# Editing a minibinder against an ArsR family regulator

The target was an ArsR family transcriptional regulator from Archaeoglobi.

Target sequence: MNHMVEELTEKEERIVQLLSETGLNRNIAKVVVFLAKAGEAVSRDIERAANLRQPEVSLAMKDLKEWGWIKERELKKKGKGRPLKCYKLTRDLKEIVSELVQNKKEEIKKIEKDLEELEKLVGLK

Starting binder: MTEPQLVDRLIALLGRQNTLTKENKPLAAFIFELARTGSASNAEIQGFVRELSRKYDEYMRVSRQAQETIAAIAAL

Predicted starting complex, target first:
Amino acid sequence: MNHMVEELTEKEERIVQLLSETGLNRNIAKVVVFLAKAGEAVSRDIERAANLRQPEVSLAMKDLKEWGWIKERELKKKGKGRPLKCYKLTRDLKEIVSELVQNKKEEIKKIEKDLEELEKLVGLK
Amino acid sequence: MTEPQLVDRLIALLGRQNTLTKENKPLAAFIFELARTGSASNAEIQGFVRELSRKYDEYMRVSRQAQETIAAIAAL
């Protein structure tokens, strides 16, 4: 069970769509939803679960690191080979949704102020 | 409503907000440009301002519905 990597479920894809509608890039949204589900994962697990190619995951992880939404640590493997890097969210999913919704609200506030100004200017208010 | 139904409704409402925002921002900018340059009569500008006002009112209605849907999901 711990070694099995499943694709995102229908419920999880709905959450991906929800995040996308708040403005998040869809590939990043898939990574975020998978990490929220898994808690911690290596890049290969992310590639499989999100059905993303390695370059797409790499770009998403770069952005997520820049935003401070993920952190990484080295995972020591049994046997020989390079240590794997594991990734986890620094924020839970509710916090991410709240931030995206707030950013969206701030975007529309300018239109509200513009409308009030225009209404006064042309004598509609 | 079930949780999947409420989530689907929220997705649709957020999509409508995105569409309205994409329409509202350039319309506001267009109206200010017309006013700044003197390129349109006051009546023409009033017509565009009323259109922006209707779109903003619709955005606010959709926003209230989205908040109600979020509250319904939280109550599950």
């Amino acid at each position: 069970m711990n070694h099995m990597v499943e694709e995102l479920t229908e419920k999880e894809e709905r959450i991906v769509q929800l995040l996308s509608e708040t403005g998040l890039n869809r590939n990043i949204a898939k990574v975020v939803v998978f990490l929220a589900k898994a808690g911690e994962a290596v890049s290969r697990d992310i590639e499989r679960a999100a059905n993303l190619r390695q370059p797409e995951v790499s770009l998403a992880m770069k952005d997520l690191k820049e935003w401070g939404w993920i952190k990484e640590r080295e995972l020591k493997k049994k046997g020989k080979g390079r240590p794997l890097k594991c990734y986890k969210l620094t924020r839970d999913l509710k916090e991410i949704v709240s931030e995206l919704v707030q950013n969206k609200k701030e975007e529309i506030k300018k239109i509200e102020k513009d409308l009030e100004e225009l209404e006064k200017l042309v004598g509609l208010k | 409503m079930t949780e999947p139904q409420l989530v689907d409704r929220l997705i649709a409402l957020l999509g409508r907000q995105n569409t309205l925002t994409k329409e509202n921002k350039p319309l506001a900018a267009f109206i200010f440009e017309l006013a700044r340059t003197g390129s349109a009569s006051n009546a023409e500008i009033q017509g565009f301002v009323r259109e922006l006002s209707r779109k903003y009112d619709e955005y606010m209605r959709v926003s209230r519905q989205a908040q109600e849907t979020i509250a319904a999901i939280a109550a599950l």

Nothing was measured in a lab: every structure and every effect came from a computer prediction.

## S53R and Y56F

With S53R and Y56F, both in the binder's second helix, predicted affinity was higher, and this mutant became the current lead. Arginine kept serine's contact with target L115 and added a salt bridge to target E119, despite the positive K125 nearby. Phenylalanine gave up tyrosine's hydrogen bond to target E112 but gained contact with target I108 and I111. Either edit could have helped.

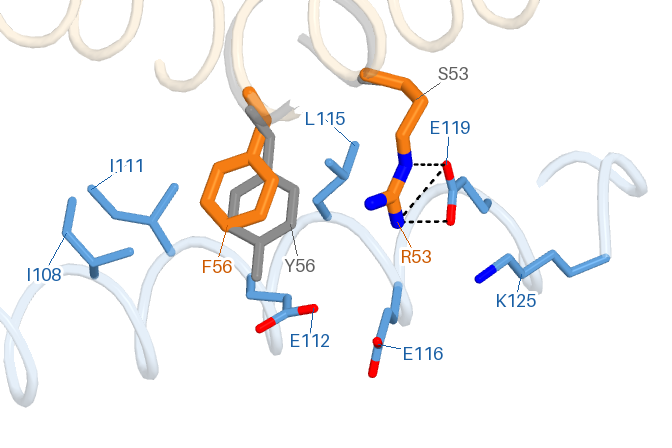
S53R and Y56F near target I108, I111, E112, L115 and E119, with old side chains gray, new ones orange and target residues blue. Only one of the repeated predictions is pictured each time, with dashes for its possible hydrogen bonds; only those that persist from model to model count as bonds in the text.

## I11V, L14G and F56P

Combining I11V and L14G in the first helix with F56P in the second gave far lower predicted affinity. In the current lead, I11 touched target Q17 and L18, L14 met target E21, and F56 covered the target's I108, I111, E112 and L115. The mutant could not be placed reliably. Smaller side chains offer less packing surface, and glycine and proline both destabilize helices, so several causes were plausible.

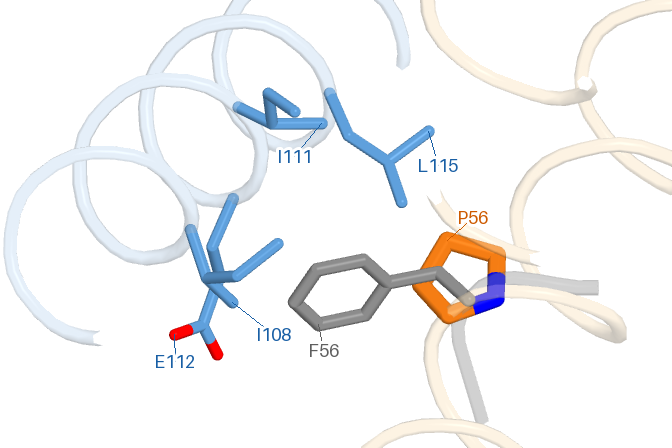
F56P laid onto the earlier design's pose, beside target I108, I111, E112 and L115.

## N18D and F32D

The mutant carrying N18D and F32D in the first helix was expected to be a far weaker binder. N18 had hydrogen-bonded to target E21 and K104, whereas aspartate lost those bonds and set a negative charge beside that glutamate. F32 had rested against target D114 and L118, but D32 found no lasting partner. Charge repulsion and lost packing may both have contributed.

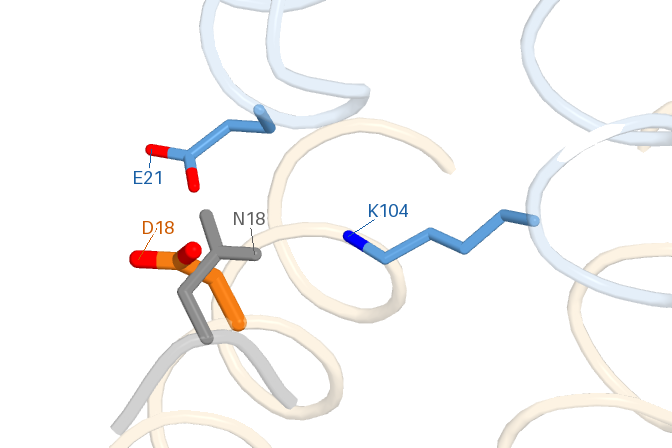
N18D with target E21 and K104.

## N18K, T21M and N24M

Predicted affinity was far higher after N18K, T21M and N24M, and all three first-helix edits were carried forward. Neither T21 nor N24 had held a steady contact in the current lead. Now M21 lay against target E107, I108 and I111, with M24 also reaching I111. K18 traded asparagine's hydrogen bonds for one to the backbone of target S20. Flexible, nonpolar methionines suit a patch of isoleucines, a plausible source of the gain, although no edit was tested alone.

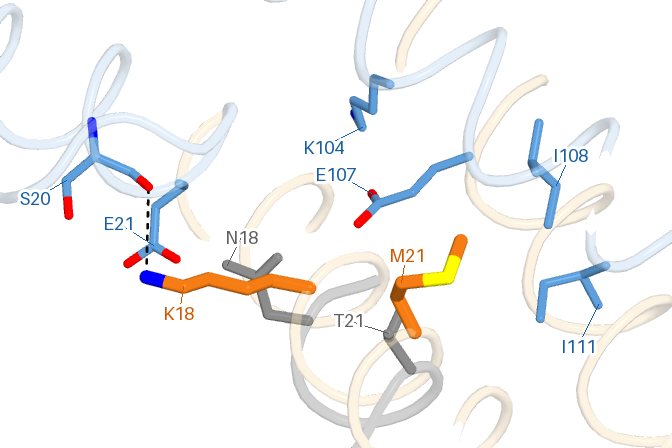
N18K and T21M among target S20, E21, K104, E107, I108 and I111.

## K25Q and N42M

K25Q in the first helix and N42M in the second produced what was expected to be a weaker binder. Glutamine touched target I111 but gave up lysine's salt bridge to target E107. Methionine stayed against target V122 without asparagine's hydrogen bond to its backbone. Packing apparently did not make up for the missing polar interactions.

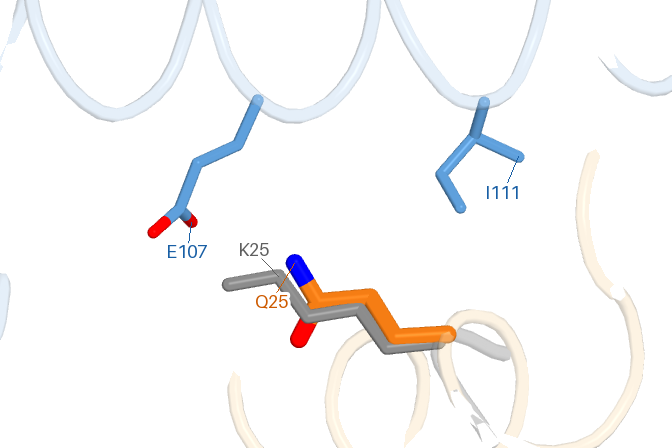
K25Q beside target E107 and I111.

## L14Q and N42Q

A glutamine in each helix, L14Q and N42Q, lowered predicted affinity. The contacts did not readily explain this. Q14 kept leucine's contact with target E21 and added a hydrogen bond to target T22, while Q42 engaged target V122 just as asparagine had. Elsewhere, binder V7 slipped off target L18 and binder D8 gained packing against target R14.

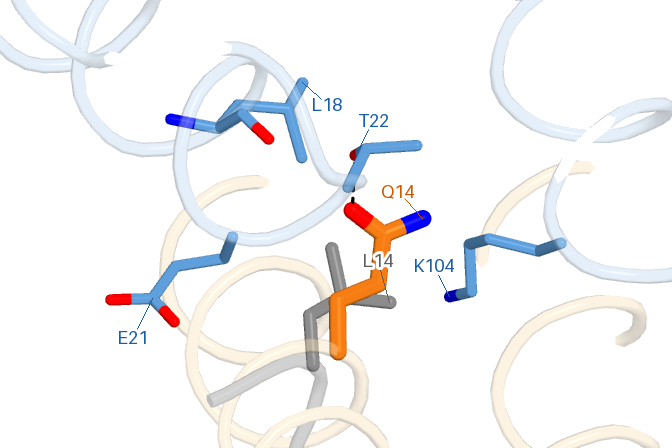
L14Q with target L18, E21, T22 and K104.

## D8E and R53M

For D8E with R53M, predicted affinity was far lower. Both original residues had formed salt bridges, D8 from the first helix to target R14 and R53 from the second to target E119. No dependable binding arrangement emerged, so the new contacts were unknown. Methionine cannot form a salt bridge, and the longer glutamate may have placed its charge less well.

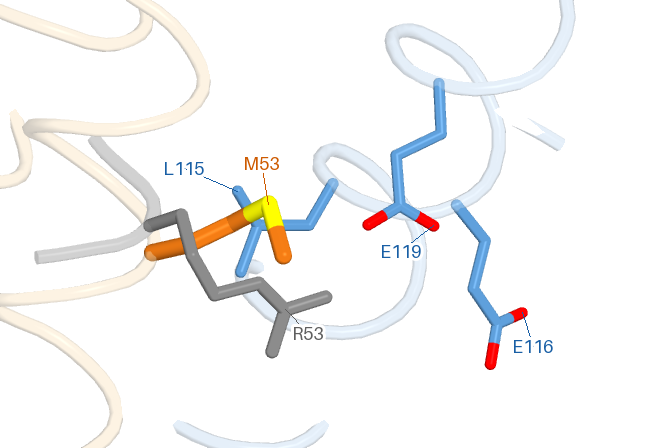
R53M near target L115, E116 and E119.

## L14F and F56Y

L14F and F56Y left predicted affinity about the same, and the current lead stayed. Where leucine had touched only target E21, F14 also reached target L18, T22 and K104. Y56 regained its hydrogen bond to target E112. However, binder V7 lost target L18 and binder K18 lost its bond to target S20, which may have offset the additions.

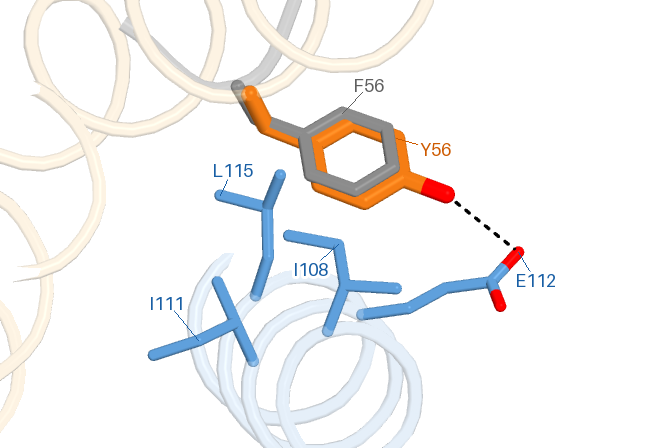
F56Y against target I108, I111, E112 and L115.

## F56Y and S63E

Pairing F56Y with S63E in the second helix gave a mutant expected to be a stronger binder, and it became the current lead. Tyrosine kept phenylalanine's packing on target I108, E112 and L115 while hydrogen-bonding to E112. S63 had lacked a steady partner, but the longer, negatively charged glutamate formed a salt bridge with target K104. The mutant thus added polar interactions without giving up packing.

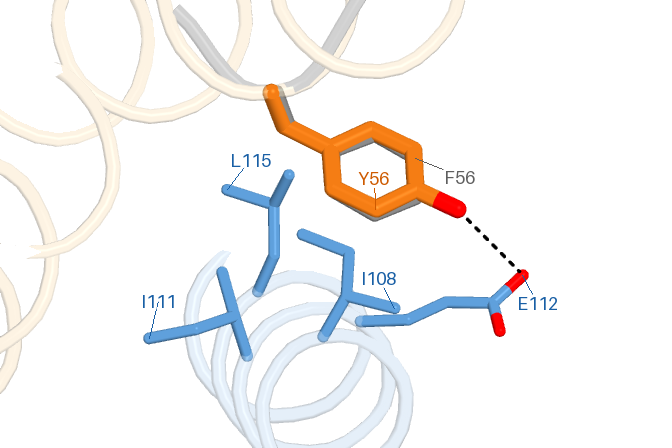
F56Y with target I108, I111, E112 and L115 around it.

## I11K, K18R and R50M

A far weaker binder was expected from I11K, K18R and R50M. In the first helix, K11 still touched target Q17 and L18 but lost isoleucine's contact with target R14. Binder D8 also lost its salt bridge to that arginine, perhaps because the new positive charge disturbed it. R18 lacked lysine's bond to target S20, and in the second helix M50 only grazed target L124, where arginine had packed.

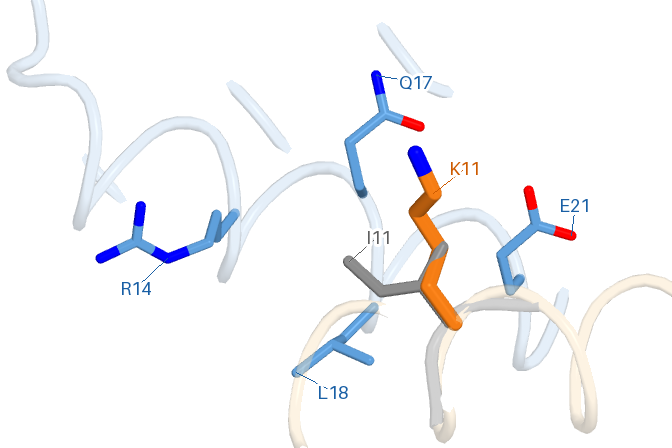
I11K beside target R14, Q17, L18 and E21.

## K18Q and Y59F

Predicted affinity was lower with K18Q and Y59F. Glutamine remained against target E21 but lost the hydrogen bond to the backbone of target S20. In the second helix, F59 kept tyrosine's contact with target I108 and added target K104. Binder M21 also came away from target I111, so the cost could have arisen in several places.

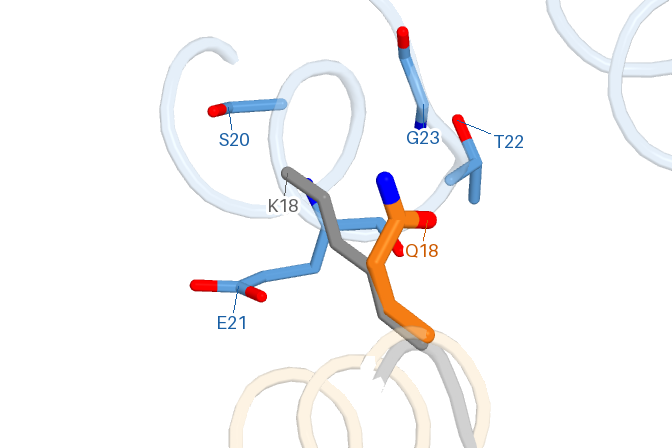
K18Q near target S20, E21, T22 and G23.

## Y56F and Q65M

The second-helix edits Y56F and Q65M made little difference to predicted affinity and were not kept. Phenylalanine preserved the ring's packing without the hydrogen bond to target E112, and position 65 had no steady contact before or after. This suggested that the tyrosine hydroxyl was dispensable, and that S63E had probably supplied most of the earlier gain.

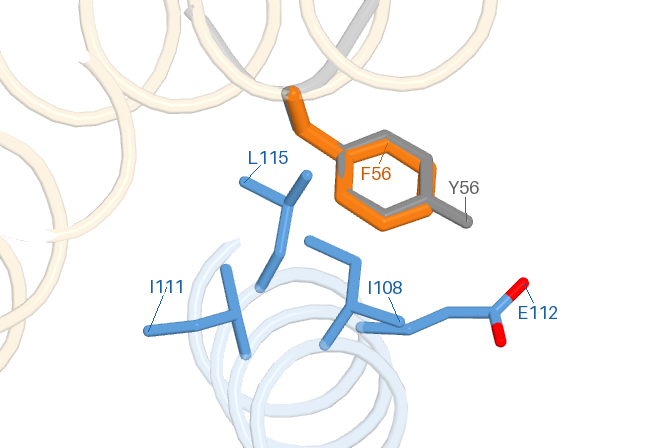
Y56F facing target I108, I111, E112 and L115.

## G15Y, K18H and Y56K

Together, G15Y, K18H and Y56K sent predicted affinity far lower. Y15 packed against target E21, which glycine had hardly reached, while H18 lost the bond to target S20 and most of its contact with E21. K56 formed a salt bridge with target E112 and touched target I111 and L115, but left I108. Binder V7 and Q17 also lost packing. The new charge pairing may have been a poor trade for an aromatic ring, though the other edits could have shared the blame.

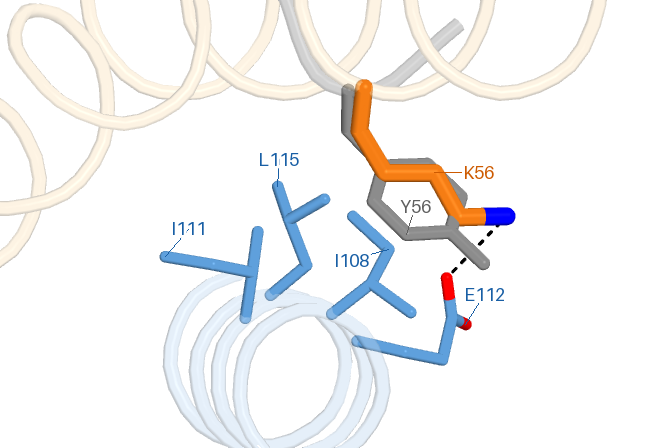
Y56K among target I108, I111, E112 and L115.

## I11S and Y56F

The I11S and Y56F mutant was expected to be a weaker binder. Isoleucine had sat against target R14, Q17 and L18, whereas the small, polar serine merely brushed that helix. F56 again kept its packing and dropped the hydrogen bond. Since Y56F had been tolerated alongside Q65M, lost bulk at position 11 was the likelier cause.

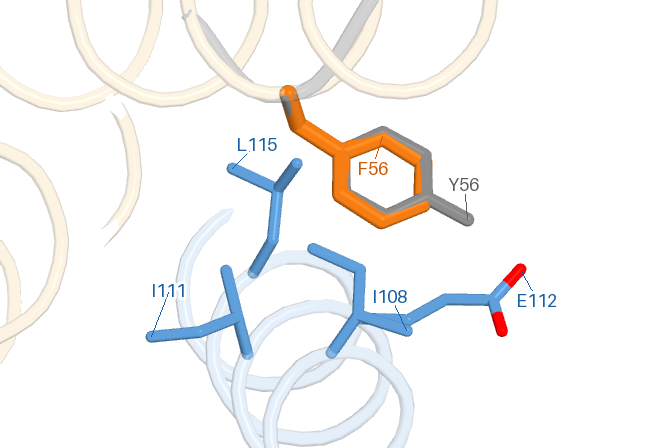
Y56F next to target I108, I111, E112 and L115.

## M21R, K25M and Q46R

Predicted affinity was essentially unchanged by M21R, K25M and Q46R, so the current lead remained. The first-helix positions swapped roles: R21 left the target's isoleucines and formed a salt bridge with target E107, while M25 gave up that bridge and covered target I111. These edits may have compensated for each other. In the second helix, R46 reproduced glutamine's contacts with target V122 and L124, although binder N42 lost its hold on V122.

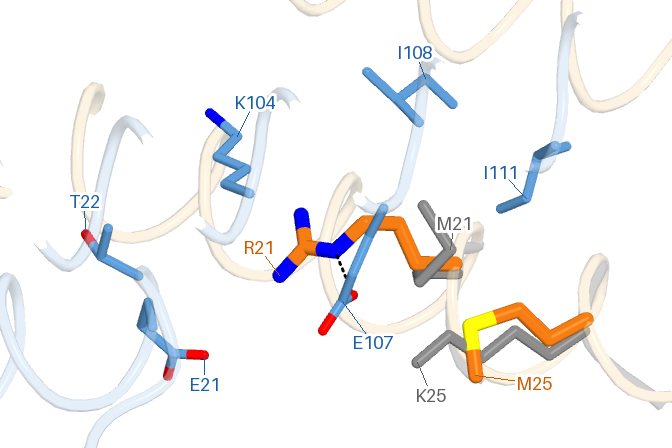
M21R and K25M with target K104, E107, I108 and I111.

## V7I, V49A and R50K

V7I, V49A and R50K gave about the same predicted affinity and were not carried forward. I7 matched valine's contacts with target R14 and L18, and K50 replaced arginine against target L124. A49 lost most of valine's packing on target L118, E119 and L124, suggesting that this second-helix position tolerated a smaller residue, at least in this combination.

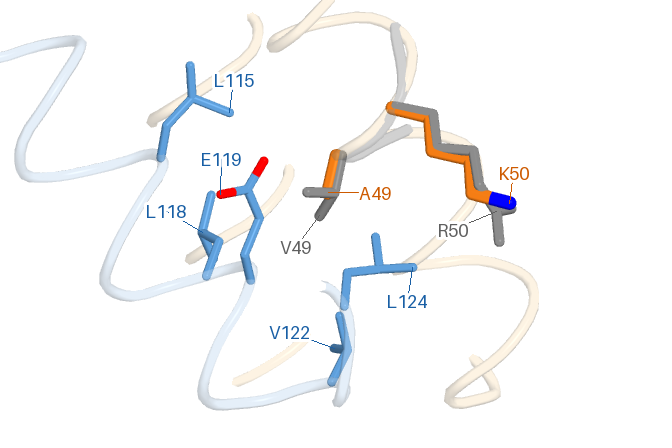
V49A and R50K near target L115, L118, E119, V122 and L124.

## The design and its interface

The best design overall carried N18K, T21M, N24M, S53R and S63E, with position 56 back at its starting tyrosine. Its predicted affinity was far higher than that of the starting binder, and its interface was modelled with confidence.

Final binder: MTEPQLVDRLIALLGRQKTLMKEMKPLAAFIFELARTGSASNAEIQGFVRELRRKYDEYMRVERQAQETIAAIAAL

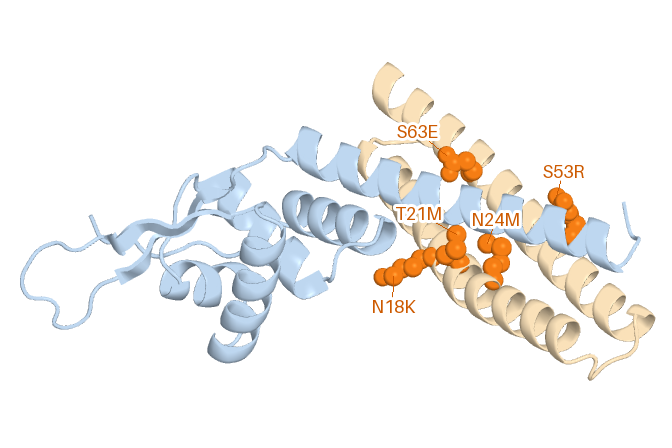
The whole final complex, with the target pale blue, the binder pale orange and side chains that differ from the start as orange spheres.

## What this target wants from a binder

The predictions favored nonpolar cover for two target helices. Binder I11 packed around target L18, while M21, M24 and an aromatic residue at 56, either tyrosine or phenylalanine, covered target I108, I111 and L115. Binder F32 extended that surface to target L118.

Around this core, they favored complementary charges: binder D8 with target R14, K25 with target E107, R53 with target E119 and E63 with target K104. Lysine at binder position 18 added a hydrogen bond to the target's backbone.

Because edits came in groups, the warnings were less specific. The predictions argued against helix-breaking residues, serine or lysine at binder position 11, aspartates at 18 and 32, losing the ring at 56, and removing salt bridges without replacing them. Extra contacts alone did not guarantee higher predicted affinity.